Q: What surface of the target does this antibody Fv cover?

A: It covers the N-terminus, several strands, a loop and adjacent helices of a STAS domain-containing protein from Paracoccus. All structures and binding outcomes here are computed, not measured.

Q: The target sequence is: MHALPLPETFDRKAVSAFARTLLDHRGADAVLDASGVARMGTLAVELLIAARKQWQADGKTLSIRDASDPFLTTIQAVGASVQLLQTGGPA

The starting Fv is: VH: QVQLVQSGAEVKKPGASVKVSCKASGYTFTDSDIHWVRQAPGQGLEWMGRIYPKIDKIKYAPRLQDRVTMTRDTSTSTVYMELSSLRSEDTAVYYCARELVNTPYGMDVWGQGTTVTVSS VL: DVVMTQSPLSLPVTLGQPASISCKSSQSLDHLLVTKNLNWFQQRPGQSPRRLIYKVSDRDSGVPDRFSGSGSGTDFTLKISRVEAEDVGVYYCMQVLQLPRTFGQGTRLEIK

Folding the sequences together gives this model.
Amino acid sequence: MHALPLPETFDRKAVSAFARTLLDHRGADAVLDASGVARMGTLAVELLIAARKQWQADGKTLSIRDASDPFLTTIQAVGASVQLLQTGGPA
Amino acid sequence: QVQLVQSGAEVKKPGASVKVSCKASGYTFTDSDIHWVRQAPGQGLEWMGRIYPKIDKIKYAPRLQDRVTMTRDTSTSTVYMELSSLRSEDTAVYYCARELVNTPYGMDVWGQGTTVTVSS
Amino acid sequence: DVVMTQSPLSLPVTLGQPASISCKSSQSLDHLLVTKNLNWFQQRPGQSPRRLIYKVSDRDSGVPDRFSGSGSGTDFTLKISRVEAEDVGVYYCMQVLQLPRTFGQGTRLEIK
């Protein structure tokens, strides 16, 4: 087993391609390497959330290691949006 | 028993290079990253870089990337760290440390350390 | 780079008494999808570092249960419920969120 690198430019095209890569690795624990991410959109975050849910349903662990600054910036932005939706958000 | 065994102490002059080896045993070598961390006398720990031997993937600390080279030999389960253009401030104990790929929760096994002394 | 700041840097403790070491990070170590990114290491005199705690609070194999880790976000704590003579050494926190890995300055624990 080895860590799967996330795409450097994790845009809409890369999300579709990486989803196929993830399907090829189902059935075992997986580790994703986020250190090379230079750009990342919200669709990529949605893919990773869905993938973690799927691995959990399979009884397996999906880990993400070594977050780059762009990865964290996007994750933080999405996390803040999720918190607002959970609290009802400002009117 | 999982073990990382490092090469012996080195004394070098400024401007020279040093190459430290770290031999892994007791586990599947390609199931882990190997980190290098150094500690100057009386000081804390400084991360130097990480190599993933299975695919020869390397990340260096930005402060050292111009002078450090990490390599591996999977047939001998050994990683190497080479530091060039040595200066007196490179005097330190150099450690290798393992981090398992499947449980990437930091460095769980450390080598015994290699003392490198750089003196004019 | 994530800066890790430990306090105190020097910690004299009476045998049998509790000890507490603080570690603060310059940014949160807890994010969506990436959490529990902190380790504690012990370095006894003349020895290599040894991992004590990973994932903030999980004890490594062979680590006595008098050691405990806690915290979240930017604030983390290592506690020793009753200090023993063998606990003398330097304790380091390390963040596992990003590369480069970064350590706190170390806390030297000594018996008074």
């Amino acid at each position: 087993m080895h860590a799967l690198p996330l795409p450097e430019t994790f845009d809409r095209k890369a999300v579709s391609a990486f989803a196929r890569t993830l399907l090829d690795h189902r059935g075992a624990d997986a580790v994703l390497d986020a250190s090379g991410v230079a750009r990342m959109g919200t669709l990529a975050v949605e893919l990773l959330i869905a993938a973690r849910k799927q691995w959990q349903a399979d009884g397996k662990t999906l880990s993400i290691r070594d977050a780059s600054d762009p990865f964290l910036t996007t994750i933080q932005a999405v996390g803040a949006s999720v918190q607002l939706l959970q609290t009802g958000g400002p009117a | 028993q999982v073990q990382l065994v490092q090469s012996g102490a080195e004394v070098k002059k400024p401007g020279a290079s040093v190459k430290v080896s770290c031999k892994a045993s007791g586990y599947t070598f390609t199931d882990s990253d190997i980190h290098w961390v150094r500690q100057a006398p009386g000081q804390g720990l400084e991360w130097m870089g990480r190599i993933y031997p299975k695919i020869d993937k390397i990340k260096y600390a930005p402060r050292l990337q111009d002078r450090v080279t990490m390599t591996r030999d999977t047939s001998t389960s050994t990683v190497y760290m080479e530091l060039s253009s040595l200066r007196s401030e490179d005097t330190a104990v150099y450690y290798c440390a393992r981090e398992l790929v499947n449980t990437p929760y930091g460095m769980d096994v450390w080598g015994q350390g290699t003392t490198v002394t750089v003196s004019s | 780079d994530v800066v890790m700041t430990q306090s105190p840097l020097s910690l004299p403790v009476t045998l049998g008494q509790p000890a507490s070491i603080s570690c603060k990070s310059s940014q949160s170590l807890d994010h969506l999808l990436v959490t529990k990114n902190l380790n504690w290491f012990q370095q006894r005199p003349g020895q290599s570092p040894r991992r004590l705690i990973y994932k903030v609070s999980d004890r490594d194999s062979g680590v006595p249960d008098r050691f405990s880790g806690s915290g979240s976000g930017t604030d983390f704590t290592l506690k020793i419920s009753r200090v023993e003579a063998e606990d003398v050494g330097v304790y380091y926190c390390m963040q596992v969120l990003q590369l480069p890995r970064t350590f706190g300055q170390g806390t030297r624990l000594e018996i008074k």

How are residues named?

A: H: and L: mark the binder's heavy and light chains, and target residues have no prefix. Numbering is sequential along each chain. The baseline is the best design so far.

Q: In the first trial, does the variant with H:V101Y and L:V96S hold the target as well as before?

A: Yes, it is predicted to hold even better, and becomes the baseline. In CDR-H3, valine touches H2, whereas tyrosine lies against A3 and R65, hydrogen-bonding to D33 and, through its backbone, to R65. L:96 only grazes D66 either way. Tyrosine's reach and polar tip may explain the gain, but neither swap is isolated.

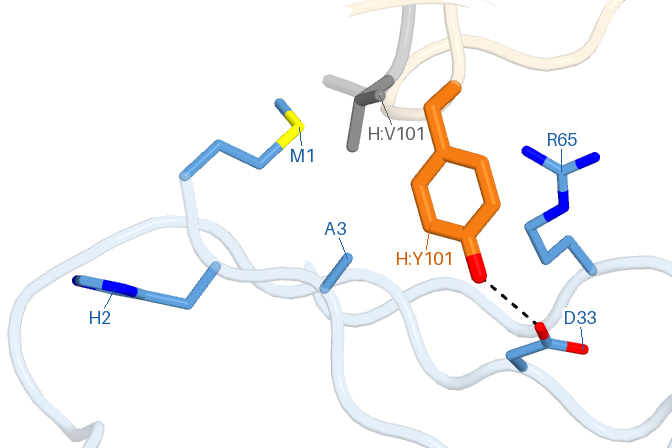
H:V101Y near D33 and R65, with the old side chain gray, the new orange and target residues blue. Dashes in these pictures mark polar contacts in a single prediction; the description keeps to bonds found in a majority of the models.

Q: What would you expect L:Q98K to do to binding?

A: Probably weaken it, the prediction says. This CDR-L3 glutamine hydrogen-bonds to D69 and the A67 backbone. Lysine's salt bridge with D69 apparently cannot replace those bonds, and L:L97 also loses its backbone bond to A67.

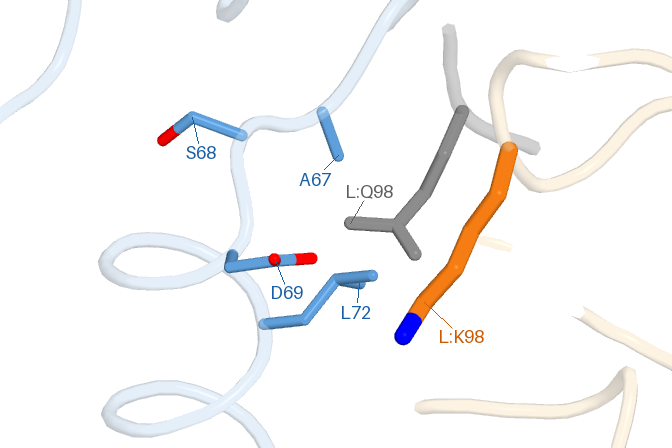
L:Q98K beside A67, D69 and L72.

Q: Which direction does binding move with H:N102I and H:P104I?

A: Downward, as modelled. Both CDR-H3 positions keep their partners, M1 and R65 respectively, and H:I104 adds S63, so the contacts leave the decline unexplained.

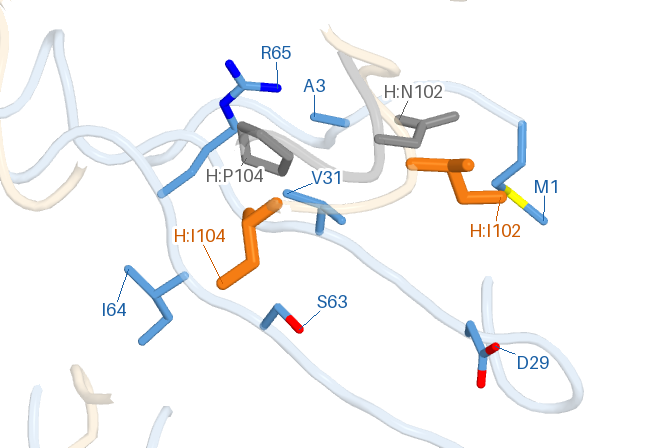
H:N102I and H:P104I near M1, S63 and R65.

Q: Does the variant with H:N102F and L:L97N gain or lose affinity?

A: It loses a great deal of predicted affinity. Phenylalanine extends the M1 contact to H2, A3 and V31, but L:N97 gives up leucine's contact with L72 and backbone bond to A67. That loss plausibly outweighs the added packing.

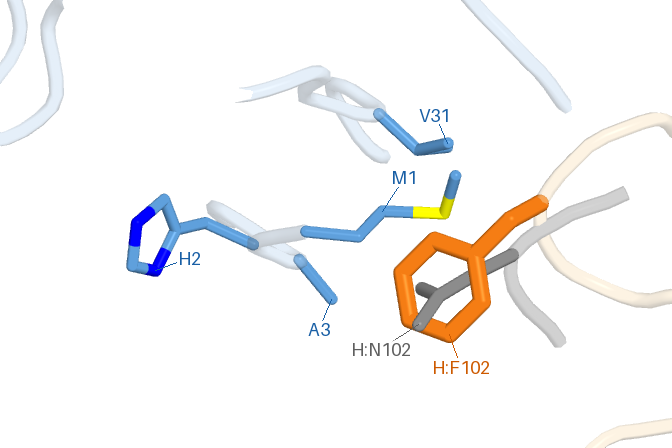
H:N102F with M1, H2, A3 and V31.

Q: Does H:P104Y make this a weaker binder?

A: Yes, far weaker by prediction. Tyrosine adds S63 and I64 to proline's contact with R65, but H:Y101 stops packing against R65. The large ring may disturb the loop's fit.

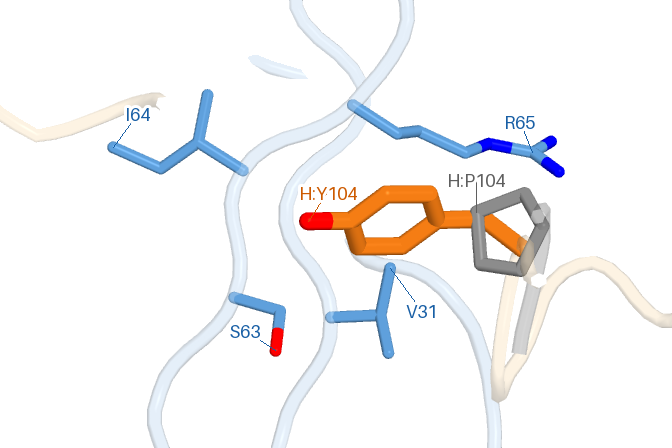
H:P104Y beside S63, I64 and R65.

Q: Does the L:L99K variant hold on as well as the baseline?

A: No, its predicted hold is much poorer. Leucine rests against D66. Lysine keeps that contact and adds a salt bridge, but brings positive charge near R65, and repulsion may outweigh the attraction.

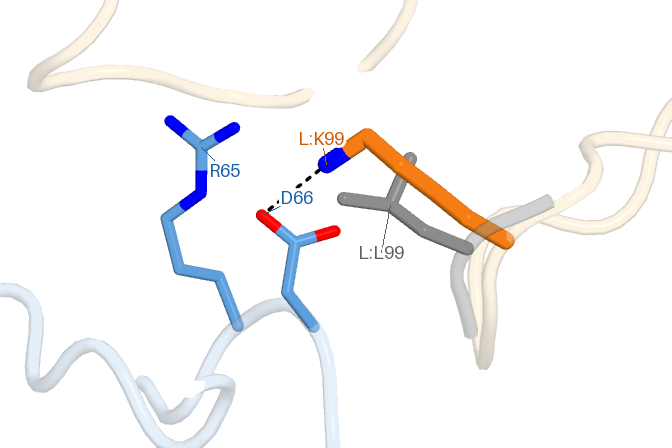
L:L99K near R65 and D66.

Q: What do you expect from H:N102M?

A: Stronger predicted binding, so it joins the baseline. Asparagine touches only M1, while methionine also reaches H2, A3 and V31. A flexible, nonpolar chain seems to suit this largely hydrophobic patch.

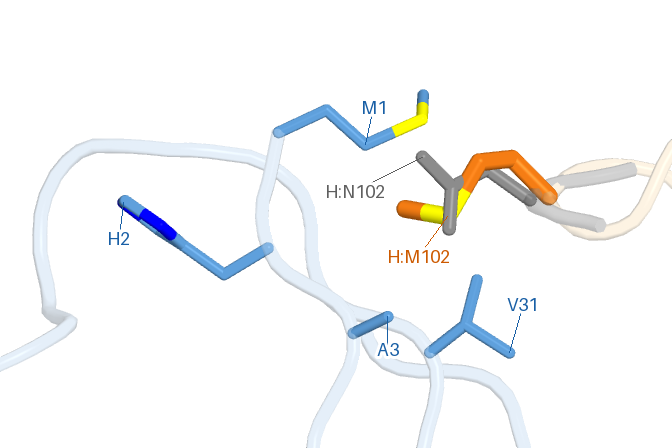
H:N102M with M1, H2, A3 and V31.

Q: Which way does binding go with L:L97Y and L:Q98T?

A: Sharply downward, as computed. Tyrosine keeps L72 and hydrogen-bonds to Q76, but loses the backbone bond to A67. The shorter threonine loses glutamine's bonds to A67 and D69. Together they appear to loosen CDR-L3 from the target loop.

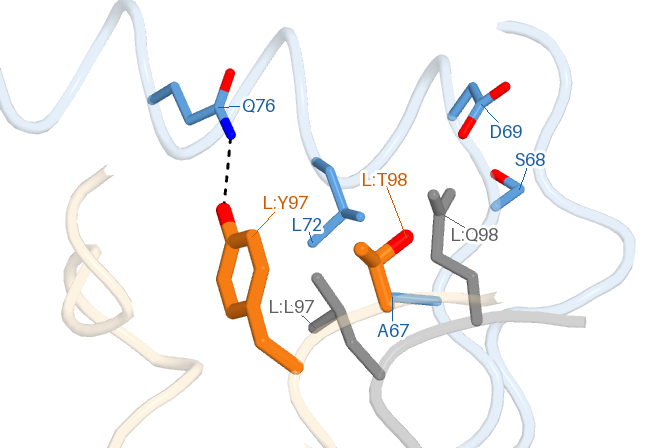
L:L97Y and L:Q98T near A67, D69, L72 and Q76.

Q: Does H:P104L gain or lose affinity against the baseline?

A: It loses predicted affinity. Proline rests against R65, whereas leucine finds no stable partner. H:Y101 also loses both hydrogen bonds and H:M102 leaves V31, suggesting that proline's rigid ring positions its neighbors.

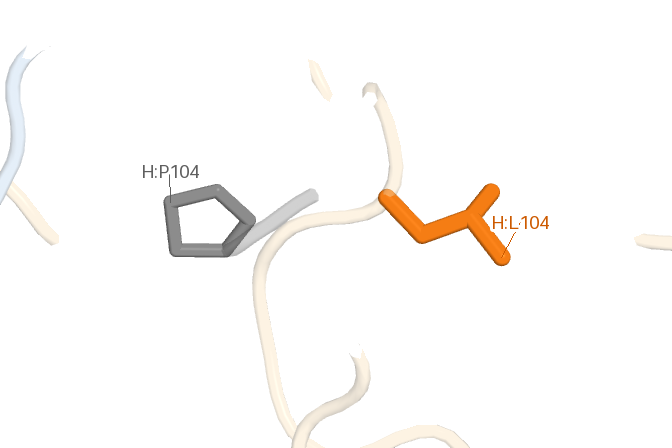
H:P104L, with the old binder laid onto the new pose.

Q: Do H:Y52R and H:T103H weaken binding?

A: No, predicted binding is about unchanged, and the baseline stays. Neither old residue has a steady contact, nor does the histidine. The CDR-H2 arginine forms salt bridges with D33 and D66, perhaps offset by its closeness to R65 and the loss of H:Y101's bond to D33.

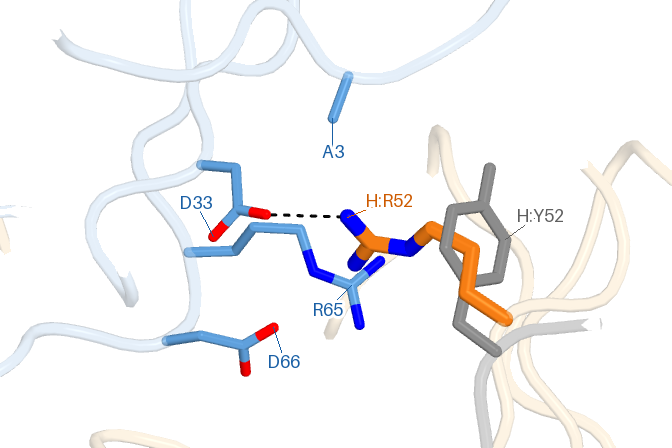
H:Y52R near D33, R65 and D66.

Q: Does the L:L32M variant still hold on as well?

A: Yes, about as well in the prediction, and the swap is not kept. This CDR-L1 leucine touches V78, and methionine adds I49, I75 and G79 without evident benefit.

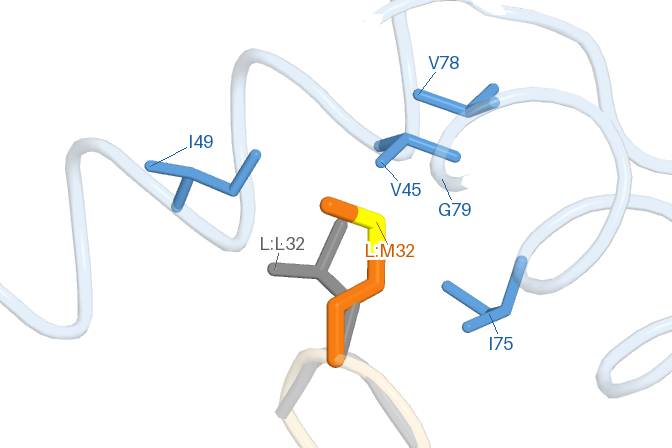
L:L32M with I49, I75, V78 and G79.

Q: What would H:P104L together with L:L99F do?

A: Probably weaken binding greatly, by prediction. The old residues touch R65 and D66 respectively, but the variant cannot be placed reliably, so its contacts are unknown. Since H:P104L alone costs less, phenylalanine may add to the harm.

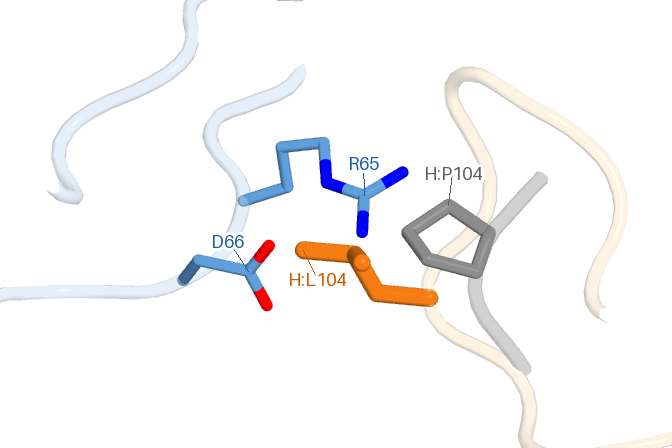
H:P104L near R65 and D66, with the variant laid onto the earlier design's pose.

Q: Which direction does binding move with L:Q98Y?

A: Downward, as modelled. Tyrosine keeps L72 and bonds to Q76, but glutamine's bonds to A67 and D69 disappear, as does L:L97's to A67. As with lysine, a new polar contact seems a poor substitute for that network.

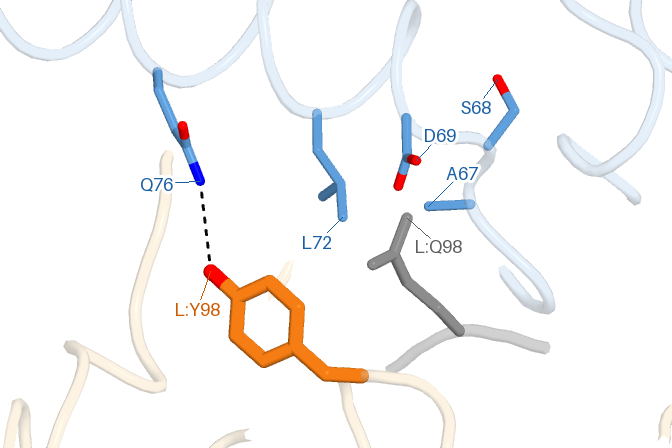
L:Q98Y near A67, D69, L72 and Q76.

Q: Is affinity gained or lost with H:Y101V and L:L33Q?

A: Much predicted affinity is lost. Valine keeps only A3 of tyrosine's partners. In CDR-L1, leucine nestles among L48, I49, R52 and I64, while glutamine engages only R52. A polar group probably suits that hydrophobic site poorly, though both swaps may contribute.

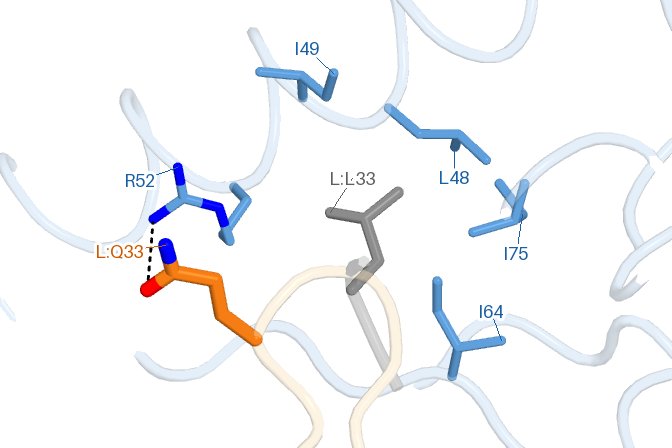
L:L33Q among L48, I49, R52 and I64.

Q: Do L:L32T and L:L97T make a weaker binder?

A: Yes, a far weaker one by prediction. L:T32 loses V78 and only brushes I75. L:T97 keeps the backbone bond to A67 but loses L72. Threonine seems too short to replace leucine's packing at one or both sites.

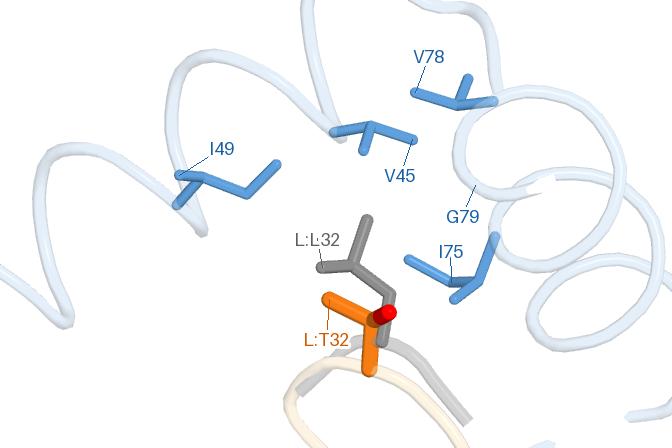
L:L32T near I75 and V78.

Q: With H:P104E and L:H31N, does the Fv hold on as well?

A: No, its computed hold is much weaker. Glutamate keeps R65 and bonds to the D66 backbone, but sits near that residue's negative charge. Asparagine keeps L72, adds I75 and trades packing against Q76 for a hydrogen bond. H:Y101 loses both hydrogen bonds, so repulsion and a shifted loop are plausible causes, with neither swap isolated.

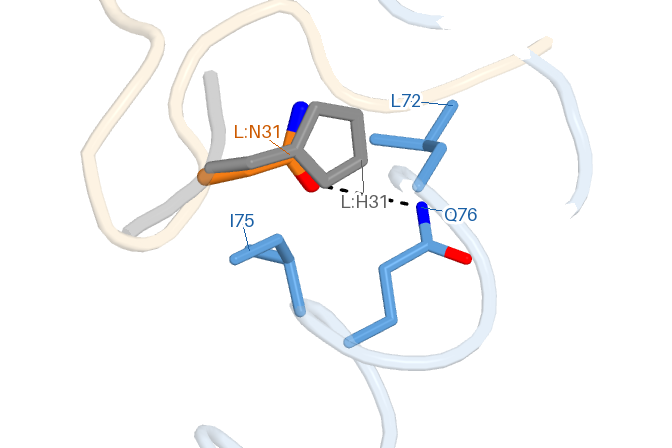
L:H31N beside L72, I75 and Q76.

Q: What would you expect from H:K57H and H:Y101A?

A: Probably no real change in modelled binding, so the baseline stays. Histidine loses lysine's links to D33 and S35, and alanine loses tyrosine's packing and hydrogen bonds. Other residues may compensate: H:R50 pairs with D33, and H:Y52 engages H2 and A3.

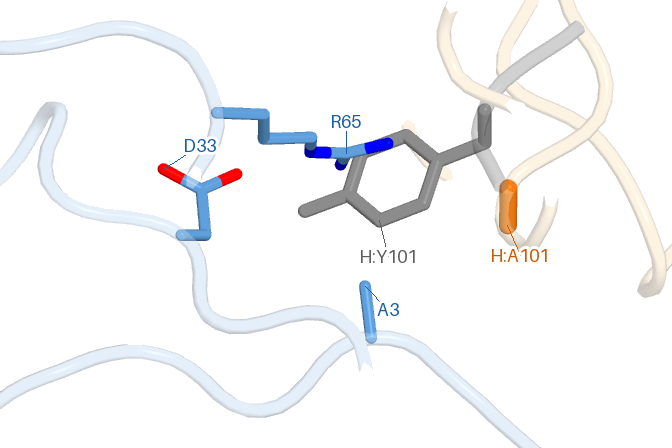
H:Y101A near A3, D33 and R65.

Q: Which way does binding go with H:R50M and L:K36D?

A: Upward in the prediction, and both swaps are kept. The CDR-H2 arginine only skims D66, and neither methionine nor either residue at L:36 has a steady contact. Elsewhere, H:K57 gains a salt bridge with D66, despite nearing R65, and L:H31 reaches I75. The benefit looks indirect and cannot be assigned to one swap.

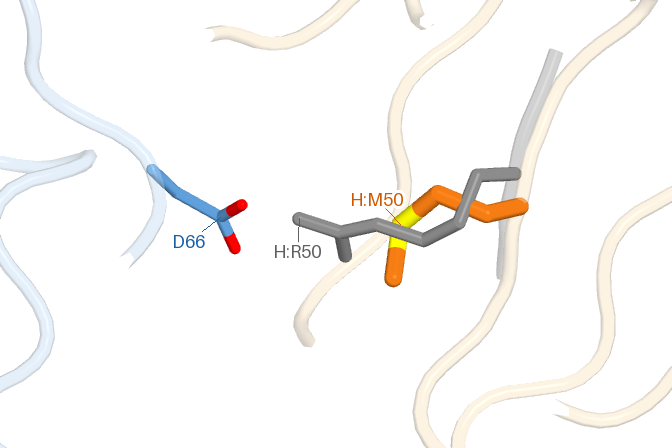
H:R50M near D66.

Q: Which design is best overall?

A: The one carrying H:R50M, H:V101Y, H:N102M, L:K36D and L:V96S. It is predicted to bind far better than the start, with a confidently modelled interface.

Its sequence is: VH: QVQLVQSGAEVKKPGASVKVSCKASGYTFTDSDIHWVRQAPGQGLEWMGMIYPKIDKIKYAPRLQDRVTMTRDTSTSTVYMELSSLRSEDTAVYYCARELYMTPYGMDVWGQGTTVTVSS VL: DVVMTQSPLSLPVTLGQPASISCKSSQSLDHLLVTDNLNWFQQRPGQSPRRLIYKVSDRDSGVPDRFSGSGSGTDFTLKISRVEAEDVGVYYCMQSLQLPRTFGQGTRLEIK

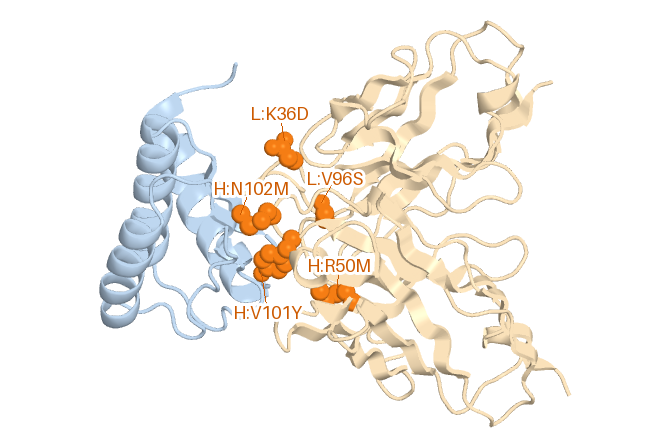
The final complex, with the target pale blue, the binder pale orange and changed side chains as orange spheres.

Q: What does this target want from a binder?

A: On the light chain, the predictions favor leucine at L:33 for the hydrophobic site around L48, I49 and I64, and leucine or methionine at L:32 for V78. They favor leucine at L:97 against L72, and glutamine at L:98 for hydrogen bonds to A67 and D69. Variants with short or polar replacements for these leucines fare badly, though always in paired swaps.

On the heavy chain, they favor methionine at H:102 for the N-terminal patch and proline at H:104. Tyrosine at H:101 links D33 and R65, although alanine is tolerated alongside H:K57H. Charge pairing completes the interface: H:D33 and H:E99 meet R65, while H:K57 and L:R101 meet D66.

The predictions argue against replacing H:P104, putting lysine or probably phenylalanine in place of L:L99, and giving up the hydrogen bonds to A67 for extra contacts elsewhere.